Designing a minibinder against a Colletotrichum xylosidase arabinofuranosidase

The starting design is an 83-residue minibinder aimed at a Colletotrichum xylosidase arabinofuranosidase, possibly just one domain of it.

Starting design: SRELDLTTTPDVDEDGNPITVVRLSVDGEEVLTFRVSPDGKVTTTATLELEDPPEYETIEFLDPPPGGSSRLLETTLPKELLD

Target: MRLTASRANLTTDLNFNTSTEGVTALFRRQEHTYFNFSVDLQLGFGKSSGDEMGISHFGTPDQHADLGIVHLEDVYESAGKLKPYLRVRARSVNVFTAPEPTTTPVPEGWLGDPIRLRISPRNESHYEFFASSVGQNGKEEAIGLYSTALLSGDGAGTGGVLGIYATTNGGIYPFDGYVSRWRYQPVAQQVGYNSTIFVPT

A model of the two together, with the target as the first chain:
């Protein structure tokens, strides 16, 4: 699947009028209490600083958590070289439900392979972001942890959506990025206090 | 393998009013288009004719929020297009 990046992003933190521009994004409903959602991203899409693709757990424009691969200039290298970074960003009506914002380099050993980005519940109260290199036998790194309450309460109605996005974060030159292996695997549904129905595999 | 393409672009309607266009294409042919006006009116054009796919996924599009509306536009796609 090919996404042509929009200038607008999911975070709405840009200095230009994004109210007339849409975000290139594709979602599905979260239908289960416990699930796996993942996609594989092909690297090499970044042409300008701020070029990003990622996964989002999205409720409203003010309530979402995102794991992206963003291309940024390394401030320690004088060549102005773009490098891919794993970045966690979020919007939350309650700051205590948001993940810690992080920006870390994609490991150099991962640069030759697709990157798998995954969301799964850790438990009944938290979701977790994971990243891995598809070519490295699936060893995953836990990247971020966010409360299930981020997607509920006063700012959100019911459950979130899970999906992908592509954005230049305000850059005027679009890029194309490639996504494969979109997977939603139901695991279990919590139907009451201490009552959980497992989905057959 | 068939190629699914997704774009979201600014455009203008026939009266010169700004709109957002969400386009979904398969093998370079446009199969679904949403034209979203600033007042929240949506015009949908669908030409997706896939005969008897074994499995579907319900896909939702984030409505561009002129005025801060978060609405979901939804369709069904063969799962093979997401692989």
């Amino acid at each position: 699947m090919r996404l042509t990046a929009s200038r607008a992003n999911l975070t709405t933190d840009l200095n230009f009028n994004t109210s007339t521009e849409g975000v290139t994004a594709l979602f599905r409903r979260q239908e289960h209490t416990y699930f796996n959602f993942s996609v594989d991203l092909q690297l090499g899409f970044g042409k300008s600083s701020g070029d990003e693709m990622g996964i989002s757990h999205f409720g409203t424009p003010d309530q979402h958590a995102d794991l992206g691969i963003v291309h940024l200039e390394d401030v320690y290298e004088s060549a102005g070289k773009l490098k891919p970074y794993l970045r966690v960003r979020a919007r939350s009506v309650n700051v205590f439900t948001a993940p810690e914002p992080t920006t870390t380099p994609v490991p150099e050993g991962w640069l030759g392979d697709p990157i798998r980005l995954r969301i799964s519940p850790r438990n009944e109260s938290h979701y977790e972001f994971f990243a891995s290199s598809v070519g490295q036998n699936g060893k995953e790194e836990a990247i971020g942890l966010y409360s299930t309450a981020l997607l509920s309460g006063d700012g959100a109605g019911t459950g979130g959506v899970l999906g992908i996005y592509a954005t230049t974060n305000g850059g005027i030159y679009p890029f194309d990025g490639y996504v494969s292996r979109w997977r939603y695997q139901p695991v279990a549904q919590q139907v009451g206090y201490n009552s959980t129905i497992f989905v057959p595999t | 393998s068939r190629e699914l393409d997704l774009t979201t672009t600014p455009d203008v309607d026939e009266d010169g009013n700004p709109i957002t266009v969400v386009r979904l294409s398969v093998d370079g042919e446009e199969v679904l288009t949403f034209r979203v006006s600033p007042d929240g009116k949506v015009t949908t054009t669908a030409t997706l004719e896939l005969e008897d796919p074994p499995e579907y996924e319900t896909i939702e599009f984030l409505d561009p929020p002129p005025g801060g509306s978060s609405r979901l536009l939804e369709t069904t796609l063969p799962k093979e297009l997401l692989d």

The binder's first strand pairs with the target backbone at R2 and T4, its fifth strand pairs at F27, and its tail rests on W182. Salt bridges reach the target's R2, R28, R29 and R183. Every structure and outcome here is computed, with no binding experiment behind it.

Substitutions are always in the binder, and the residues they touch are the target's. The starting design is the first running best.

1. Q: Binder L6 packs against L3, T24 and L26, binder T8 lies on G22, V23 and T24 and hydrogen-bonds to T24, and binder L82 touches M1 and W182. Would L to I at position 6, T to D at position 8 and L to I at position 82 improve predicted binding? A: No, a large setback. The mutant has no reliable pose, so its contacts cannot suggest which substitution is responsible.

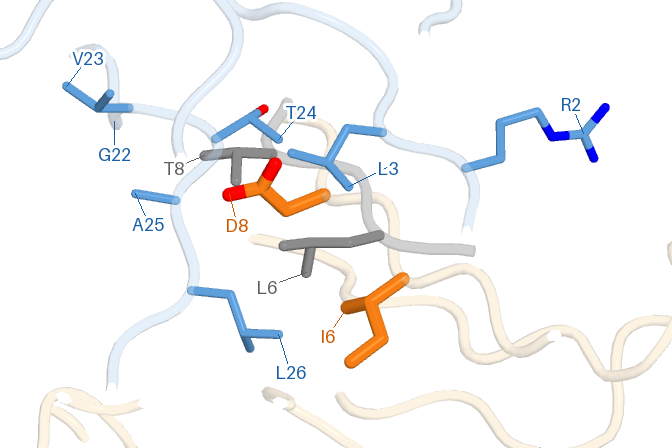
L to I at position 6 and T to D at position 8, overlaid on the earlier pose near target L3, T24 and L26, with old side chains gray, new ones orange and target residues blue. These views use one predicted model apiece and draw its polar contacts as dashes; some don't hold up in repeat predictions, and the text doesn't count them.

2. Q: Binder T8 lies on G22 to T24, and binder I59 touches L26. Is predicted binding better after T to D at position 8 and I to L at position 59, or not? A: Not. It's worse. D8 keeps the packing but not the hydrogen bond, L59 adds W182, and binder L6 leaves L26. A charge may be costly to shield from water here, though either substitution could be responsible.

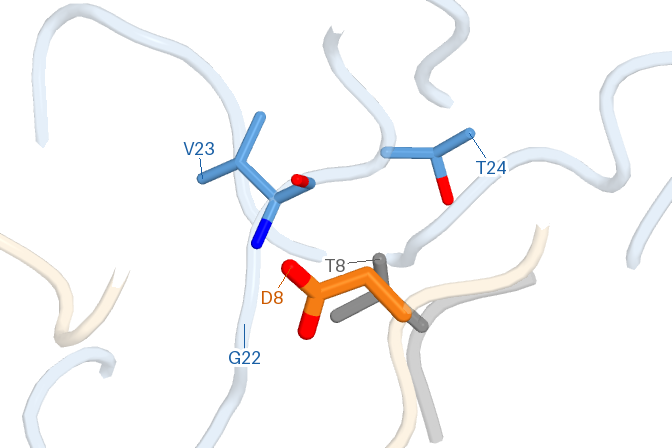
T to D at position 8, beside target G22, V23 and T24.

3. Q: Binder L4 touches M1 and pairs with the R2 backbone, while binder L82 packs against M1 and W182. How do L to K at position 4 and L to F at position 82 affect predicted affinity? A: It decreases greatly, and no dependable pose emerges. Lysine near target R2 may be repelled, or the ring may fit poorly.

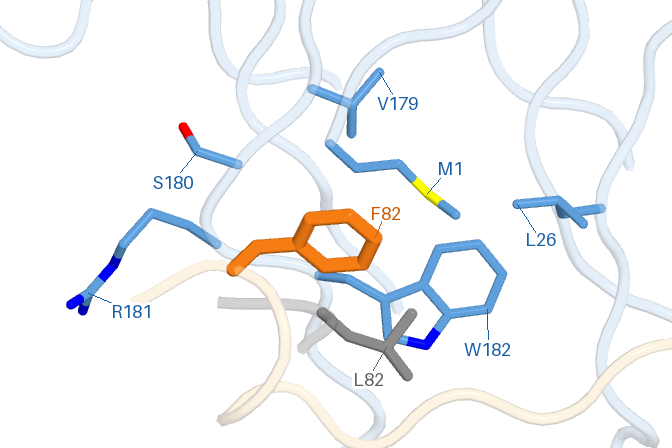
L to F at position 82, with target M1, L26 and W182.

4. Q: Binder T7 touches T4, I59 touches L26, and P66 grazes S19. Would T to K at position 7, I to V at position 59 and P to E at position 66 give a better predicted binder? A: Yes, an improvement, and this becomes the running best. K7 and V59 keep the same partners, and E66 has no lasting contact. Binder P10 gains E21 while binder L6 loses L3. These small shifts do not explain the gain.

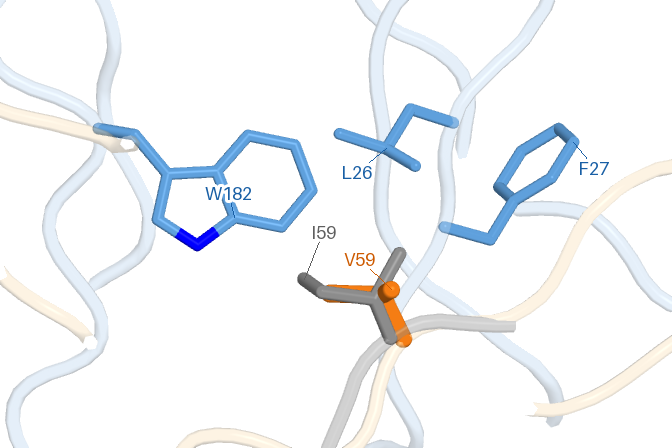
I to V at position 59, with target L26, F27 and W182.

5. Q: Binder E60 pairs with the F27 backbone, packs on that residue and forms a salt bridge with R29. Is modelled binding better after E to L at position 60, or not? A: Better, yes, and the substitution is kept. L60 preserves the backbone bond and packs against F27, R28 and R29. Covering the ring and the nonpolar arginine stems is probably worth more than the salt bridge.

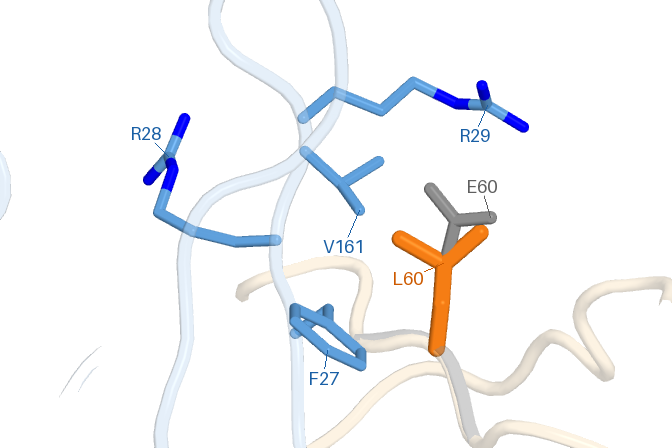
E to L at position 60, with target F27, R28, R29 and V161.

6. Q: Binder L6 pairs with the backbone of R2 and T4 and packs against T24 and L26. What does L to E at position 6 do to predicted affinity? A: It falls sharply. E6 keeps the strand pairing, touches L3 and hydrogen-bonds to the A25 backbone, but loses T24 and L26. The new bond probably cannot repay the lost packing and the cost of burying a charge.

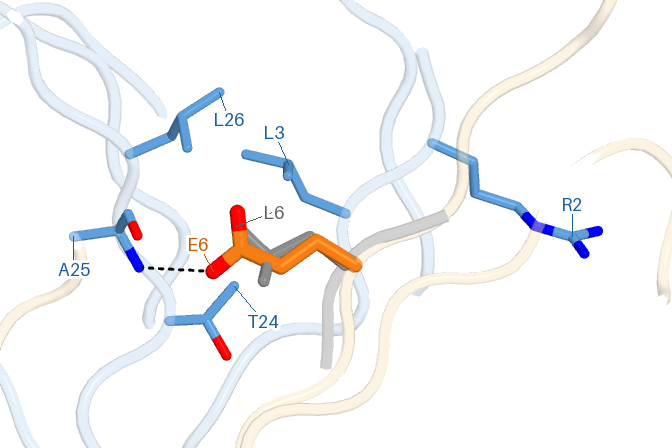
L to E at position 6, with target L3, T24, A25 and L26.

7. Q: Binder L6 touches T24 and L26, K7 touches T4, and L60 covers F27 to R29. Would L to Y at position 6, K to T at position 7 and L to W at position 60 improve on the running best? A: No, a large predicted setback, with no trustworthy pose. Threonine was accommodated at position 7 in the starting design, so crowding by one or both rings is the likelier cause.

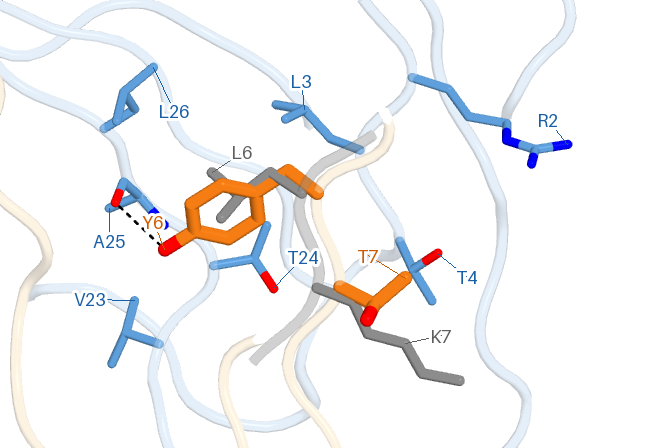
L to Y at position 6 and K to T at position 7, near target T4, T24 and L26.

8. Q: Binder E57 forms a salt bridge with R28 and a hydrogen bond with W182, L62 packs against V23 and F58, and P65 brushes T12 and P61. Is computed binding better after E to N at position 57, L to R at position 62 and P to V at position 65, or not? A: Not. It's worse. All the new side chains make only glancing contact. Binder L60 loses R28 and R29, and binder L82 loses its backbone bond to W182. Removing both a charge pair and a hydrophobic anchor plausibly loosens the interface.

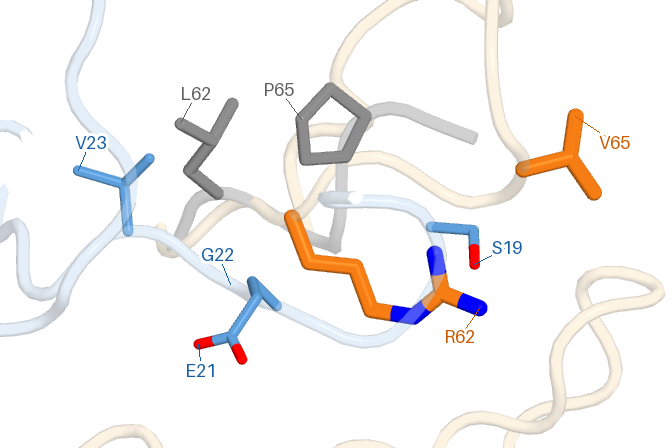
L to R at position 62 and P to V at position 65, with the old binder overlaid on the new pose near target S19, G22 and V23.

9. Q: Binder Y56 has no consistent contact, and P64 skims S19. Evaluate the effect of Y to T at position 56 and P to I at position 64 on predicted affinity. A: Affinity increases, and both are carried forward. I64 packs against T12 and P61, and binder L60 reaches V161. T56 still has no regular partner, so added nonpolar packing is a plausible explanation, although neither substitution is tested alone.

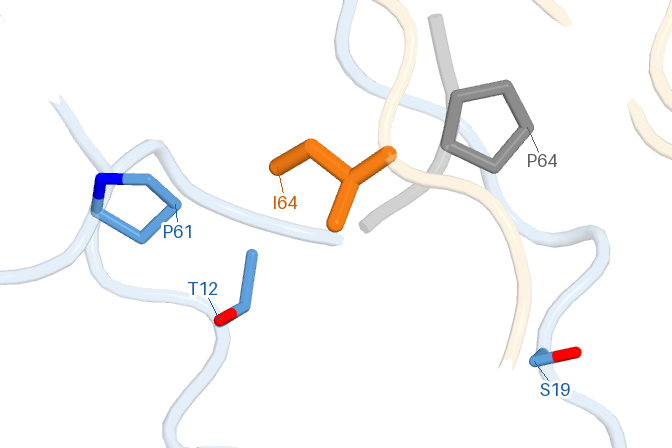
P to I at position 64, with target T12, S19 and P61.

10. Q: Binder E3 grazes R2 and Y178, P10 rests on E21, and binder T20 packs on target T20 and hydrogen-bonds to its backbone. Would E to K at position 3, P to Q at position 10 and T to D at position 20 improve predicted binding? A: No, a major setback. K3 makes no stable contact, Q10 shifts to target T20, and D20 only skims S19 to G22. Binder T8 loses T24, although binder L62 gains F27 and I64 gains V23. Aspartate near target E21 may be repelled.

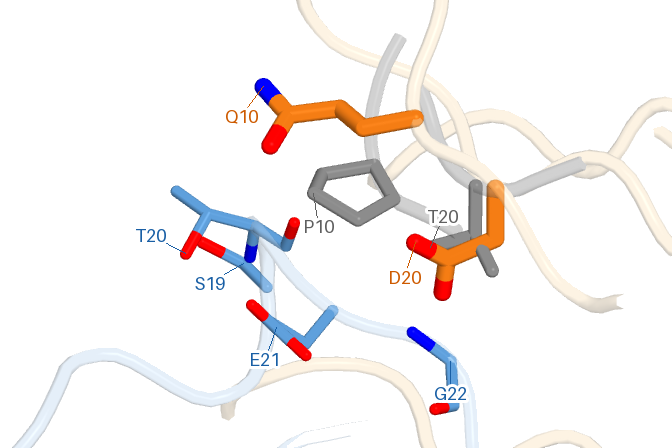
T to D at position 20 and P to Q at position 10, near target S19, T20, E21 and G22.

11. Q: Binder E3 brushes R2 and Y178, F61 packs against L26, and E66 now grazes S19. Is modelled binding better after E to R at position 3, F to W at position 61 and E to D at position 66, or not? A: Not. It's worse. W61 keeps L26, D66 settles on S19, and binder L62 trades V23 for F27. R3 lies against target R2, so repulsion may contribute.

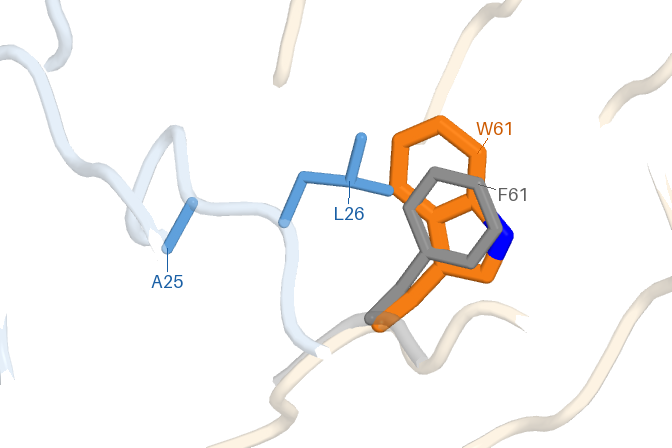
F to W at position 61, beside target A25 and L26.

12. Q: Binder T8 lies on G22 to T24, T58 skims F27 and R28, and L60 covers F27 to R29 and V161. How do T to A at position 8, T to W at position 58 and L to D at position 60 affect predicted affinity? A: It drops steeply, leaving no credible pose. Aspartate probably forfeits the packing that leucine supplies, though the other substitutions may also matter.

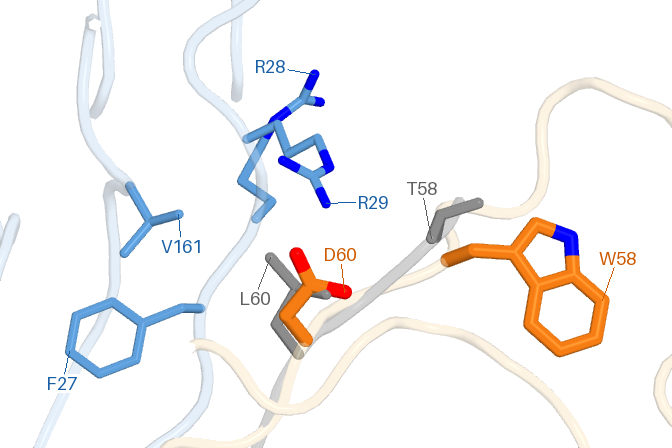
L to D at position 60 and T to W at position 58, near target F27, R28, R29 and V161.

13. Q: Binder I19 grazes target T20, F61 touches L26, and L82 rests on W182 and bonds to its backbone. Would I to H at position 19, F to Y at position 61 and L to W at position 82 make a better predicted binder? A: No, a large setback. H19 changes little, and Y61 leaves L26. W82 touches M1, L26 and W182 but lacks the backbone bond. The added bulk may disturb how the binder sits.

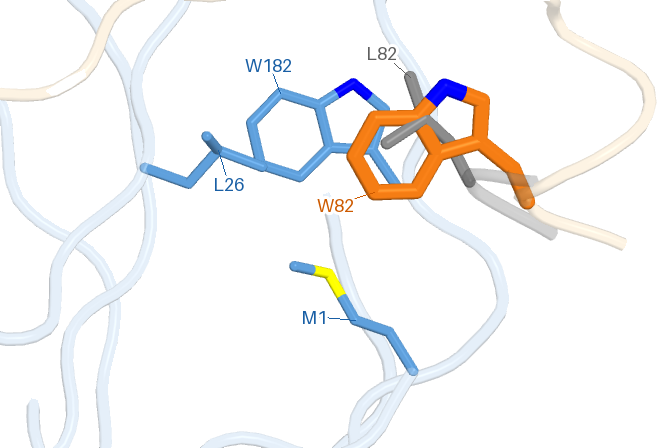
L to W at position 82, with target M1, L26 and W182.

14. Q: Binder L62 packs against V23 and F58, and E74 forms a salt bridge with R29. Is predicted binding better after L to M at position 62 and E to W at position 74, or not? A: Not. It's worse. M62 adds L10 and F27, but W74 finds no steady partner. Binder L60 loses V161, and binder I64 loses T12 and P61. This lost packing may outweigh methionine's longer reach.

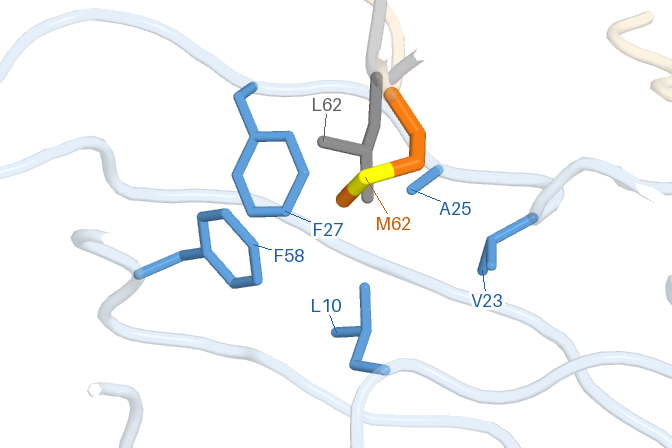
L to M at position 62, with target L10, V23, F27 and F58.

15. Q: Binder E3 skims R2 and Y178, I64 packs against T12 and P61, and E74 pairs with R29. Evaluate E to F at position 3, I to L at position 64 and E to Q at position 74. A: There is no discernible effect on predicted affinity, so the running best stands. F3 packs against M1, R2 and Y178, L64 makes only light contact, and Q74 loses the salt bridge. Gains and losses may cancel, or each may be small.

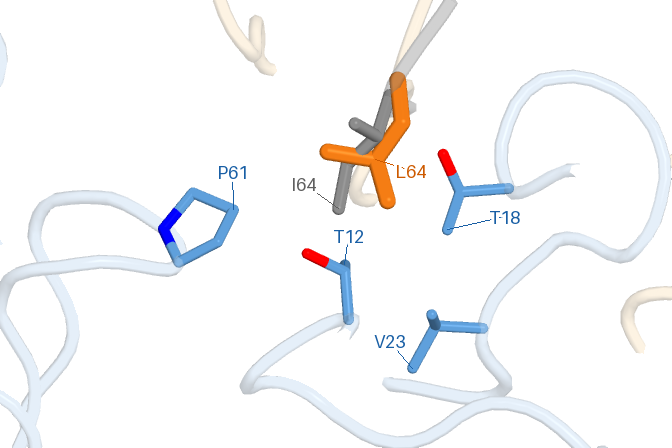
I to L at position 64, with target T12, T18, V23 and P61.

16. Q: Binder T8 covers G22 to T24, binder T20 touches target T20, both make hydrogen bonds there, and L72 touches V161. Would T to V at position 8, T to V at position 20 and L to F at position 72 improve predicted binding? A: Yes, an improvement, and all are kept. V8 retains its packing, V20 adds G22, and F72 spans F27, F58 and V161, while binder I64 loses T12. Valine has threonine's shape without the hydroxyl, so those hydrogen bonds appear dispensable. Better hydrophobic coverage probably helps, but no single substitution can take the credit.

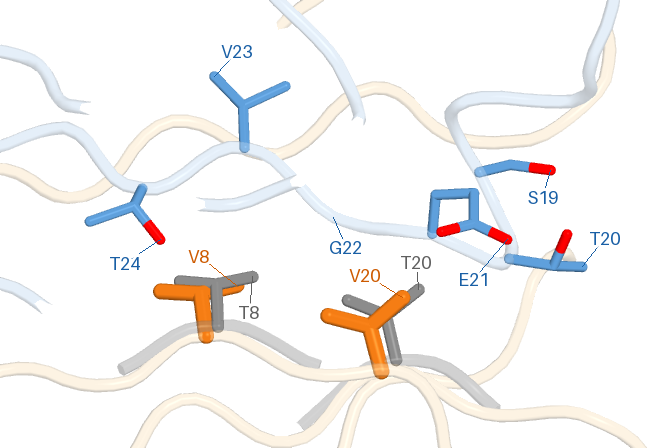
T to V at positions 8 and 20, along target S19 to T24.

This last mutant is the overall best. It combines the substitutions of mutants 4, 5, 9 and 16, has a confidently modelled interface, and is predicted to bind far better than the start.

Final design: SRELDLKVTPDVDEDGNPIVVVRLSVDGEEVLTFRVSPDGKVTTTATLELEDPPETETVLFLDIPEGGSSRFLETTLPKELLD

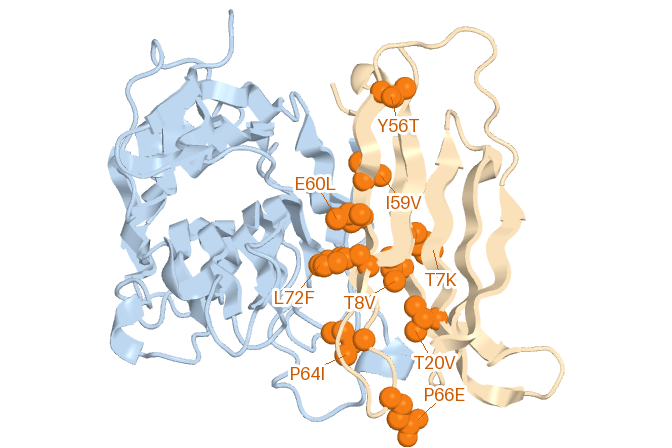
The final complex, with the target pale blue, the binder pale orange and side chains that differ from the start as orange spheres.

The predictions favor a binder that pairs backbones with target R2, T4, F27 and W182 and packs nonpolar side chains around those bonds. The clearest evidence, from single substitutions, is for leucine over glutamate at binder positions 6 and 60. Evidence from combined substitutions supports L62 and F72 over the target's V23, F27, F58 and V161 patch, V59 and F61 on L26, I64 on P61, and L82 on W182. Small, uncharged, branched side chains suit binder positions 8 and 20.

The best design also keeps binder D5, E57, E74 and D83 opposite target R2, R28, R29 and R183, though none is tested alone. The predictions argue against acids at binder positions 6, 8, 20 and 60, positive charges near target R2, and aromatic rings at binder positions 6, 60 and 82, with the caution that most of these appear only alongside other substitutions.